# Binder edits against a Spirosoma peptidoglycan peptidase: supplementary note

The target is a peptidoglycan peptidase from Spirosoma; the sequence shown may be one domain of it. The binder is a 90-residue miniprotein.

Target sequence: MWIAFKNRFHDNDVPGMIIAGFTGSNWIHCELIDPDAGMSISSWVGTGGVAIRPTTQTIRRAQYVEIYDLGAFDTSDVATFLKSQLGKGYDWRSIFLTYGLRAGSERPDQWTCAELVYQALTHTPVKIQPGLTGVTPGSLREMIRNANYTRIL

Starting design of the binder: SEERKEKIKEFAKYLIENFREAYKEAPDATKEELREAVEGAVSGFSSQINSDGLDKFVDNLMRLFEGDFSPEEREILKRRLERDFRKLLQ

A model of the two together, with the target as the first chain:
């Protein structure tokens, strides 16, 4: 299973600029990849939330992408979790409440990309700090890098 | 350029409306917290920010959120904020 991070310059759009400014990081999106299927899962504004998309849409501008190999393990639990979240909306309120105003927010039917991916990884043996709230693409990327997973892109 | 001006207009509209929605759920957010959040968002777009312009923009944004305005008055203030936002960035 792989994880990808996108730099704000990949699409160079307003949502990415805002996330970068709020979080102090140029890394504004993350997604999980099934490399055998060539498919990604995350939460996007463009899909109205949690969806599955071809990974080719992410890697076409490779200079703005990092990909890490999380290893081989039983993915049945994380797949069950992710399947149960398909069709839930994108959590724009959390972007402005949690990242901008530093206020707490609970949106059980909506996900940011980093919140979804972080929660999904709790169903895997991947080494991440448990029990965090307000996870950003940048902070998640730092957790993955500090765990010394192999960078493949 | 005209493309940059259009992107700044889109940025301003997006930022004003989303902060308005977020502020409804965090009504005890202070002016300083809002100022820091606006500065953060804008810094993702521009490294150069006029500090007096930022203070004025935040003051007017707080007025929009807390003021007892008619729907027509709110729309006028929103358009003024969008114009002032462009000055804030250059």
């Amino acid at each position: 299973m792989w994880i990808a991070f996108k730099n704000r310059f990949h699409d160079n759009d307003v949502p990415g600029m805002i996330i970068a400014g709020f979080t102090g990081s140029n890394w504004i999106h993350c997604e999980l990849i099934d490399p055998d299927a060539g498919m990604s899962i995350s939460s996007w504004v463009g899909t109205g939330g949690v969806a599955i998309r071809p990974t080719t849409q992410t890697i076409r501008r490779a200079q703005y992408v990092e990909i890490y190999d999380l290893g081989a393990f039983d993915t049945s639990d994380v797949a069950t979790f992710l399947k149960s979240q398909l069709g839930k909306g994108y959590d724009w309120r959390s972007i402005f409440l949690t990242y901008g105003l530093r206020a707490g927010s609970e949106r059980p039917d909506q996900w940011t990309c980093a919140e979804l991916v972080y929660q999904a990884l709790t169903h895997t043996p991947v080494k991440i700090q448990p029990g965090l709230t307000g996870v950003t693409p940048g902070s998640l990327r730092e957790m993955i890098r500090n765990a010394n997973y192999t960078r493949i892109l | 350029s005209e493309e940059r001006k259009e992107k700044i207009k889109e940025f301003a509209k997006y930022l004003i409306e989303n902060f308005r929605e977020a502020y409804k759920e965090a009504p005890d957010a202070t002016k300083e917290e809002l100022r820091e959040a606006v500065e953060g968002a804008v810094s993702g777009f521009s490294s150069q920010i006029n500090s007096d312009g930022l203070d004025k923009f935040v003051d007017n944004l707080m007025r929009l959120f807390e003021g007892d305005f008619s729907p027509e008055e709110r729309e006028i203030l929103k358009r003024r904020l969008e114009r002032d936002f462009r000055k804030l960035l250059q």

The structures and binding effects described in this note are all computed from models; none has been measured. Each candidate applies its edit to the running best, which at the outset is the starting design.

## Helix 1 and the loop that follows it

The first candidate carries F19Y. As a result of F19Y, predicted affinity toward the target is lost, and by a large margin. Position 19 lies on the binder's helix 1, where Phe19 packs against two aromatic residues of the target, Phe22 and Phe96. With Tyr19 in its place, the model no longer settles on a dependable placement of the binder, so no new contacts can be read. Tyrosine keeps the aromatic ring but adds a hydroxyl, and a likely reason for the loss is that this polar group is poorly suited to such an apolar spot. The edit is dropped, and the starting design remains the running best.

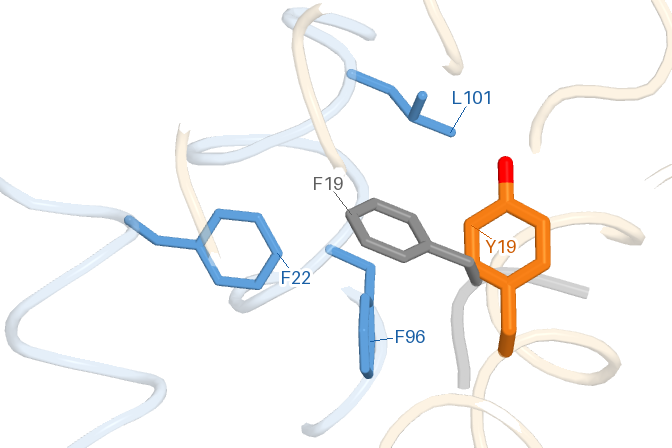
Close-up of F19Y, with the binder's old side chain in gray, the new one in orange, and target residues Phe22, Phe96 and Leu101 in blue. Only one of the repeated predictions is pictured each time, with dashes for its possible hydrogen bonds; some don't hold up in repeat predictions, and the text doesn't count them.

The next candidate carries A26Y. Scored A26Y. Predicted verdict: a large gain. Position 26 sits in a loop of the binder. The original Ala26 only just reaches Leu97, Leu101 and Ala103 of the target, whereas Tyr26 packs firmly against Leu101 and Ala103. Elsewhere, the binder's Ala37, on helix 2, picks up a contact with the target's Leu101. The probable reason is size: alanine is too small to fill the space beside these apolar target residues, and a tyrosine ring covers much more of them. A26Y is carried forward, and the design containing it is the new running best.

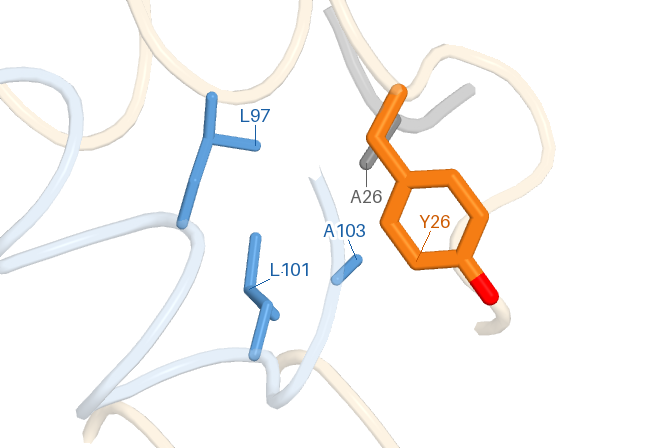
Close-up of A26Y in the binder, with target residues Leu97, Leu101 and Ala103.

## Helix 2 at Met17, and helix 4

The next candidate carries F45R. Helix 2, F45R in the binder: predicted to weaken binding to the target severely. In the running best, the binder's Phe45 packs against Met17 of the target. Once arginine takes its place, the model gives no trustworthy binding arrangement, and the fate of that contact cannot be followed. Arginine is long enough to reach across an interface, but it carries a positive charge, and placing that charge where an apolar ring had met an apolar methionine is the likely problem. F45R is set aside, and the running best still has Phe45.

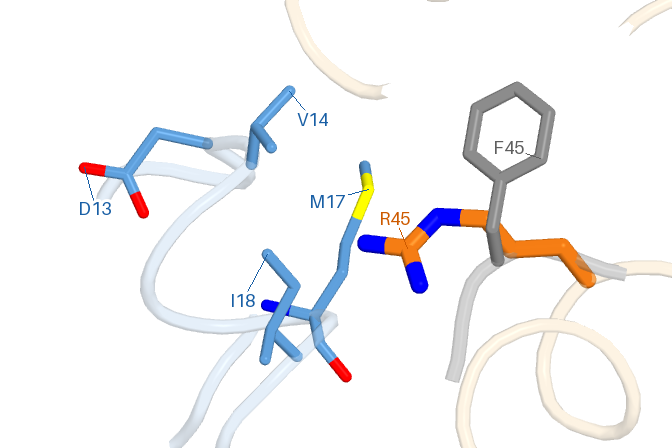
Close-up of F45R, with the variant laid onto the earlier design's pose and target residues Asp13, Val14, Met17 and Ile18 drawn.

The next candidate carries L88A. Provided L88A is present, the binder's hold on the target is expected to loosen, by a clear but not drastic amount. Position 88 is on helix 4 of the binder and has no lasting contact with the target, either as leucine or as alanine. The one recorded change at the interface is a gain, with the binder's Tyr14 now packing on Pro15 of the target. The contacts therefore do not explain the loss. One possibility is that the larger apolar leucine helps hold the binder itself together, but nothing at the interface shows this. The running best keeps Leu88.

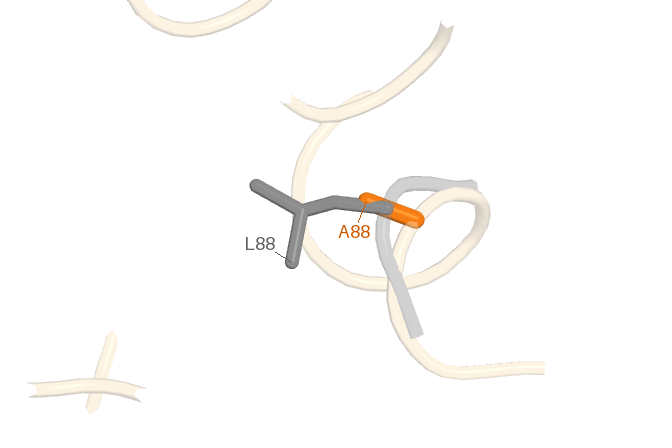
Close-up of L88A in the binder, where no target residue is close enough to be drawn.

## Helix 1 beside Phe96, and the start of helix 2

The next candidate carries N18G. As a result of N18G, predicted affinity toward the target is gained, by a clear margin. Position 18 is on helix 1, next to the sensitive Phe19. Asn18 packs on the target's Phe96, while Gly18, which has no side chain, scarcely meets it. At the same time, the binder's Tyr14 gains a contact with the target's Pro15. So the edit gives up one direct contact and still comes out ahead. A plausible reading is that a polar amide adds little beside an aromatic ring, and that removing it eases the fit nearby. Glycine usually makes a helix less stable, so the gain is not something to assume at other helical positions. N18G is carried forward, joining A26Y in the running best.

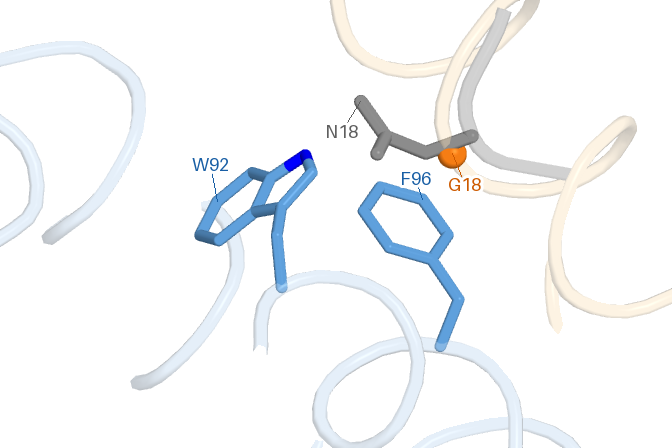
Close-up of N18G in the binder, with target residues Trp92 and Phe96.

The next candidate carries E33D. Scored E33D. Predicted verdict: neutral. Position 33 is on helix 2 of the binder, at the margin of the interface. Glu33 has only a marginal contact with the target's Leu101, and Asp33 has the same. The two side chains share a negative charge and differ by a single carbon in length, so a small effect is unsurprising where so little contact is at stake. The edit is not kept, and Glu33 stays in the running best.

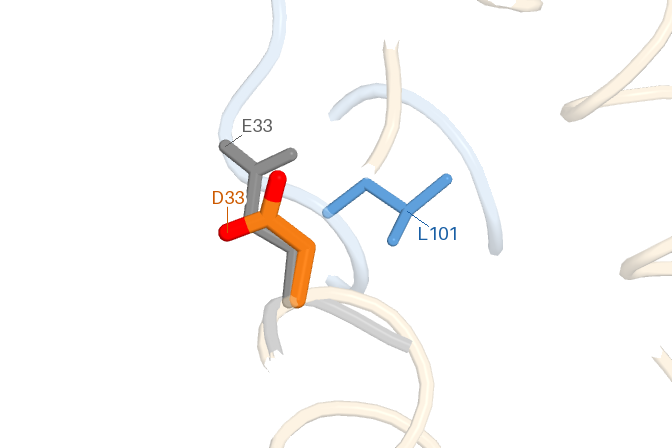
Close-up of E33D in the binder, with target residue Leu101.

## The Val14 and Met17 patch

The next candidate carries E10V. Helix 1, E10V in the binder: predicted to leave binding to the target about as it is. Glu10 packs on Val14 of the target, and Val10 packs on the same residue. Valine is the more apolar partner for another valine, yet the exchange brings no predicted benefit. Perhaps the carbon chain of glutamate already covers Val14 well enough, with its charged end left facing water. The running best continues with Glu10.

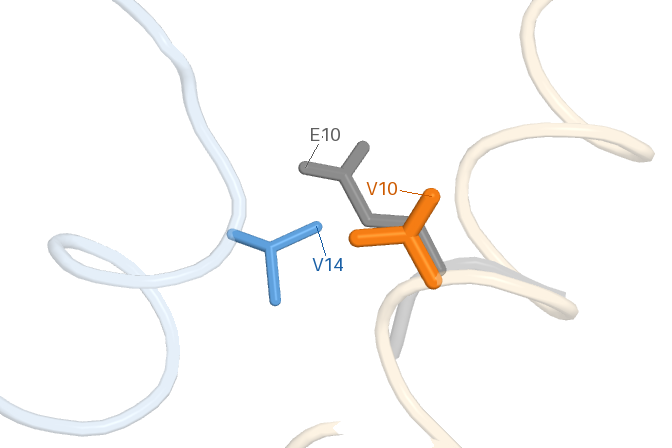
Close-up of E10V in the binder, with target residue Val14.

The next candidate carries F45M, a second edit at the helix 2 position already tested with arginine. Provided F45M is present, the binder's hold on the target is expected to stay about the same. Phe45 packs on the target's Met17, and so does Met45. Both side chains are sizeable and apolar, which probably explains why one can stand in for the other. Set beside the severe predicted loss with arginine, this suggests that the position needs an uncharged, apolar side chain but not specifically an aromatic one. With no gain to bank, the edit is left out and Phe45 is retained.

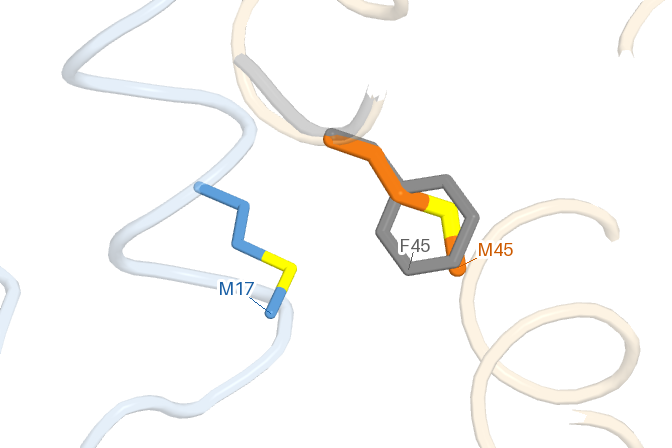
Close-up of F45M in the binder, with target residue Met17.

The next candidate carries F11M. As a result of F11M, predicted affinity toward the target is neither gained nor lost. Phe11, on helix 1 of the binder, packs against Val14, Met17 and Ile18 of the target, and Met11 keeps all three contacts. The binder's Phe19 also gains a contact with the target's Leu101, without any visible benefit overall. As at position 45, methionine appears to be large and apolar enough to replace phenylalanine. The running best is unchanged and keeps Phe11.

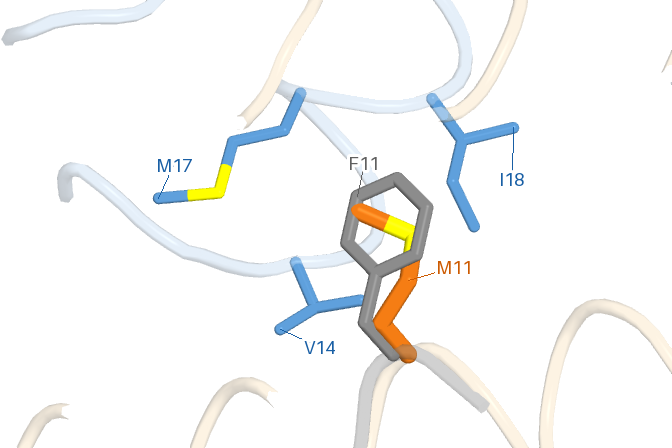
Close-up of F11M in the binder, with target residues Val14, Met17 and Ile18.

## Helix 1 facing Ile18, Trp92 and Phe96

The next candidate carries Y14E. Scored Y14E. Predicted verdict: neutral. Tyr14, on helix 1 of the binder, packs on Val14, Pro15, Ile18 and Trp92 of the target. Glu14 still packs on Val14 and forms a hydrogen bond with Trp92, but its contacts with Pro15 and Ile18 are gone. The new polar contact may make up for the lost apolar ones, which would fit an even result. Despite its many contacts, then, the tyrosine is not predicted to be essential. It nevertheless stays in the running best, since the edit offers no improvement.

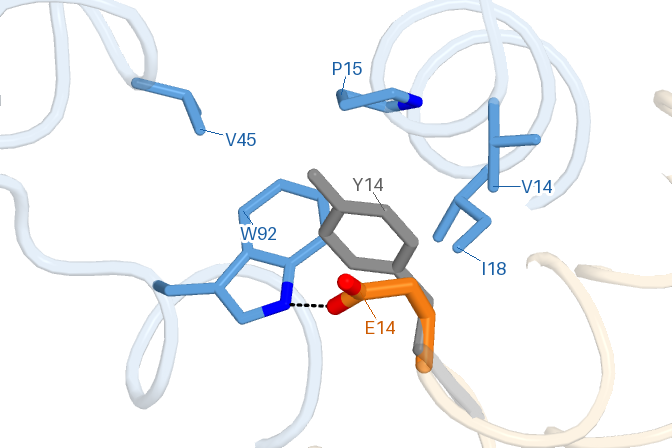
Close-up of Y14E in the binder, with target residues Val14, Pro15, Ile18, Val45 and Trp92.

The next candidate carries L15E. Helix 1, L15E in the binder: predicted to weaken binding to the target severely. Leu15 sits one residue along from Tyr14 and packs on the target's Ile18 and Phe96. With Glu15, the model finds no reliable way to dock the binder, so there are no new contacts to compare. The likely cause is a negative charge forced against two apolar target residues. The same kind of side chain is tolerated at position 14, so the neighboring positions clearly differ in what they accept. L15E is rejected, and Leu15 stays.

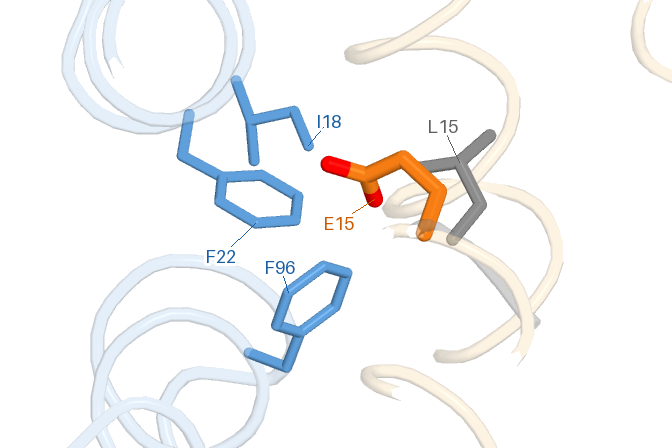
Close-up of L15E, with the variant laid onto the earlier design's pose and target residues Ile18, Phe22 and Phe96 drawn.

## The Asp68 loop, and Phe19 again

The next candidate carries D68N. Provided D68N is present, the binder's hold on the target is expected to remain about the same. Position 68 is in a loop of the binder, and neither Asp68 nor Asn68 has a lasting contact with the target. The edit removes a negative charge while barely changing the size of the side chain, and at this distance from the target the charge seems to matter little. Asp68 remains in the running best.

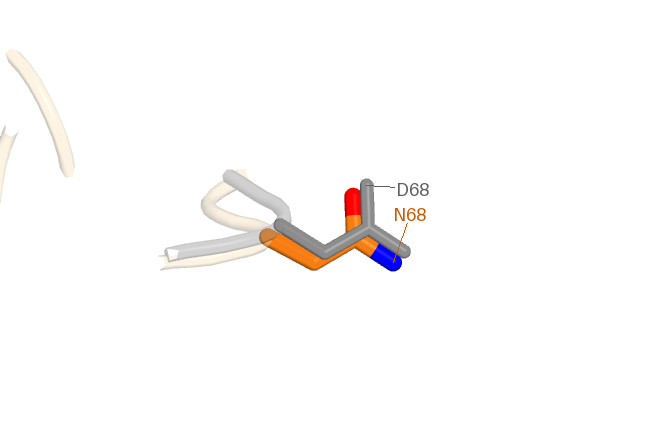
Close-up of D68N in the binder, where no target residue is close enough to be drawn.

The next candidate carries F19Y once more, this time on a running best that already contains A26Y and N18G. As a result of F19Y, predicted affinity toward the target is lost, plainly though less drastically than in the starting design. This time the binder keeps a readable placement. Phe19 packs on the target's Phe22 and Phe96, while Tyr19 loses Phe22 and only grazes Phe96. The binder's Leu15 also loses its contact with the target's Ile18, although Glu21 of the binder gains one with the target's Arg93. Both results fit the idea that the added hydroxyl is unwelcome among these aromatic residues. Phe19 is kept.

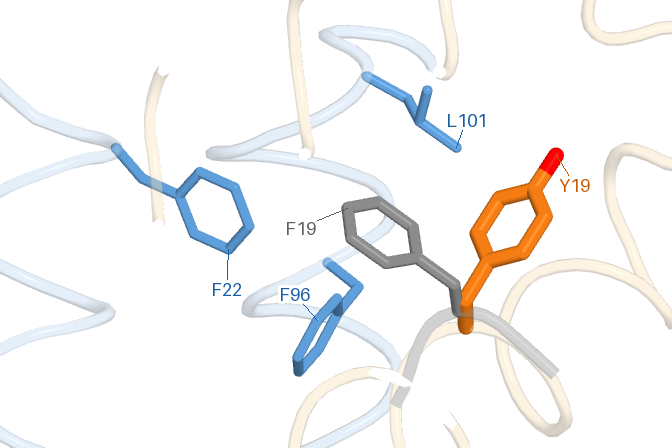
Close-up of F19Y in the later running best, with target residues Phe22, Phe96 and Leu101.

## Helix 2 along Arg8 and Gly100

The next candidate carries G44W. Scored G44W. Predicted verdict: a large loss. Gly44 is on helix 2 of the binder, and its backbone forms a hydrogen bond with the target's Arg8. Trp44 loses that bond. Its side chain instead makes a hydrogen bond to the backbone of the target's Ala20 and packs on Ala20, Gly21, Gly24, Ser25 and Asn26. Elsewhere, the binder's Phe19 gains the target's Leu101 while Ala37 loses it. More contacts do not mean a better prediction here. The bulk of tryptophan, where there had been no side chain at all, probably disturbs a close approach between the two proteins. The running best keeps Gly44.

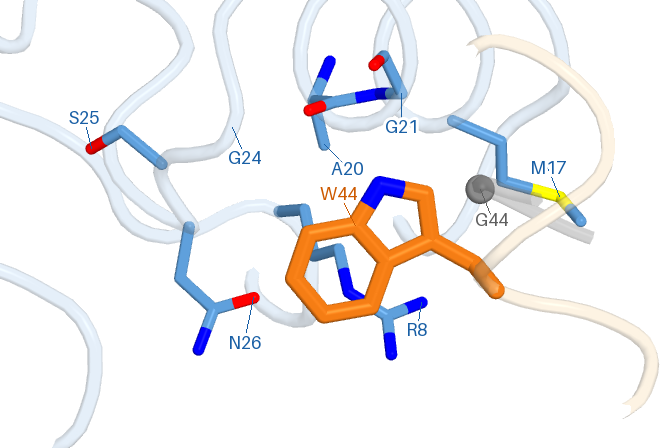
Close-up of G44W in the binder, with target residues Arg8, Met17, Ala20, Gly21, Gly24, Ser25 and Asn26.

The next candidate carries A37S. Helix 2, A37S in the binder: predicted to leave binding to the target about as it is. Ala37 packs on Gly100 and Leu101 of the target. Ser37 keeps both contacts, and its side chain adds a hydrogen bond to the backbone of Gly100. The extra bond brings no predicted gain, possibly because the hydroxyl must give up water to form it. The edit is not adopted, and Ala37 stays.

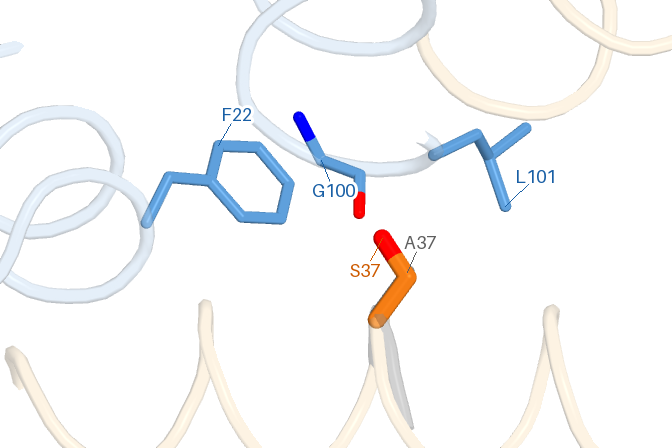
Close-up of A37S in the binder, with target residues Phe22, Gly100 and Leu101.

## The final design

The overall best is the starting design with A26Y + N18G, and its predicted binding is far better than that of the start.

Final design of the binder: SEERKEKIKEFAKYLIEGFREAYKEYPDATKEELREAVEGAVSGFSSQINSDGLDKFVDNLMRLFEGDFSPEEREILKRRLERDFRKLLQ

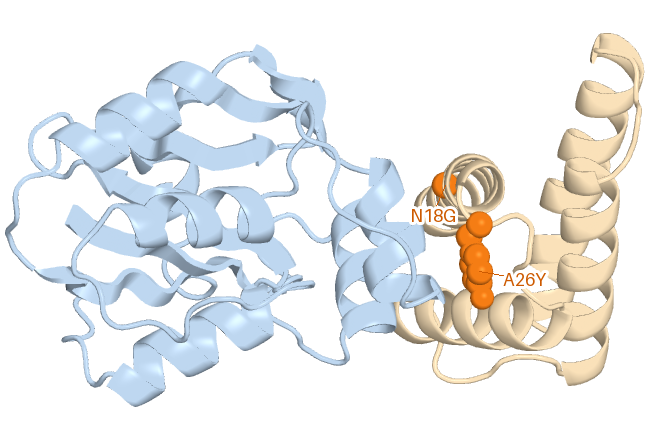
The whole final complex, with the target in pale blue, the binder in pale orange, and the side chains that differ from the starting design shown as orange spheres.

## What this target wants from a binder

The predictions favor an apolar face on the binder's helix 1, set against Val14, Met17, Ile18, Phe22 and Phe96 of the target. Position 19 is best left as phenylalanine, since tyrosine is predicted to do worse in both backgrounds tried. Position 15 favors leucine over a charged glutamate. Position 11 accepts phenylalanine or methionine, and so does position 45 on helix 2, where arginine is predicted to be very costly.

Next to the target's Leu101 and Ala103, position 26 favors a large aromatic side chain over a small one. Position 18 favors glycine over asparagine, although only that one replacement was tried, and only with Tyr26 already present. Position 44 favors glycine; the bulky tryptophan is predicted to be harmful there despite its many contacts.

Other positions are more forgiving. Position 10 accepts glutamate or valine, position 14 tyrosine or glutamate, and position 37 alanine or serine. Lys7, which bonds to the backbone of the target's Asn12, and Glu25, which forms salt bridges with the target's Arg93 and Arg107, look useful in the model, but no edit tests them. Leu88 is worth keeping even though it has no lasting contact with the target.

What to avoid, on these predictions, is charge at positions 15 and 45, an added hydroxyl at position 19, and bulk at position 44.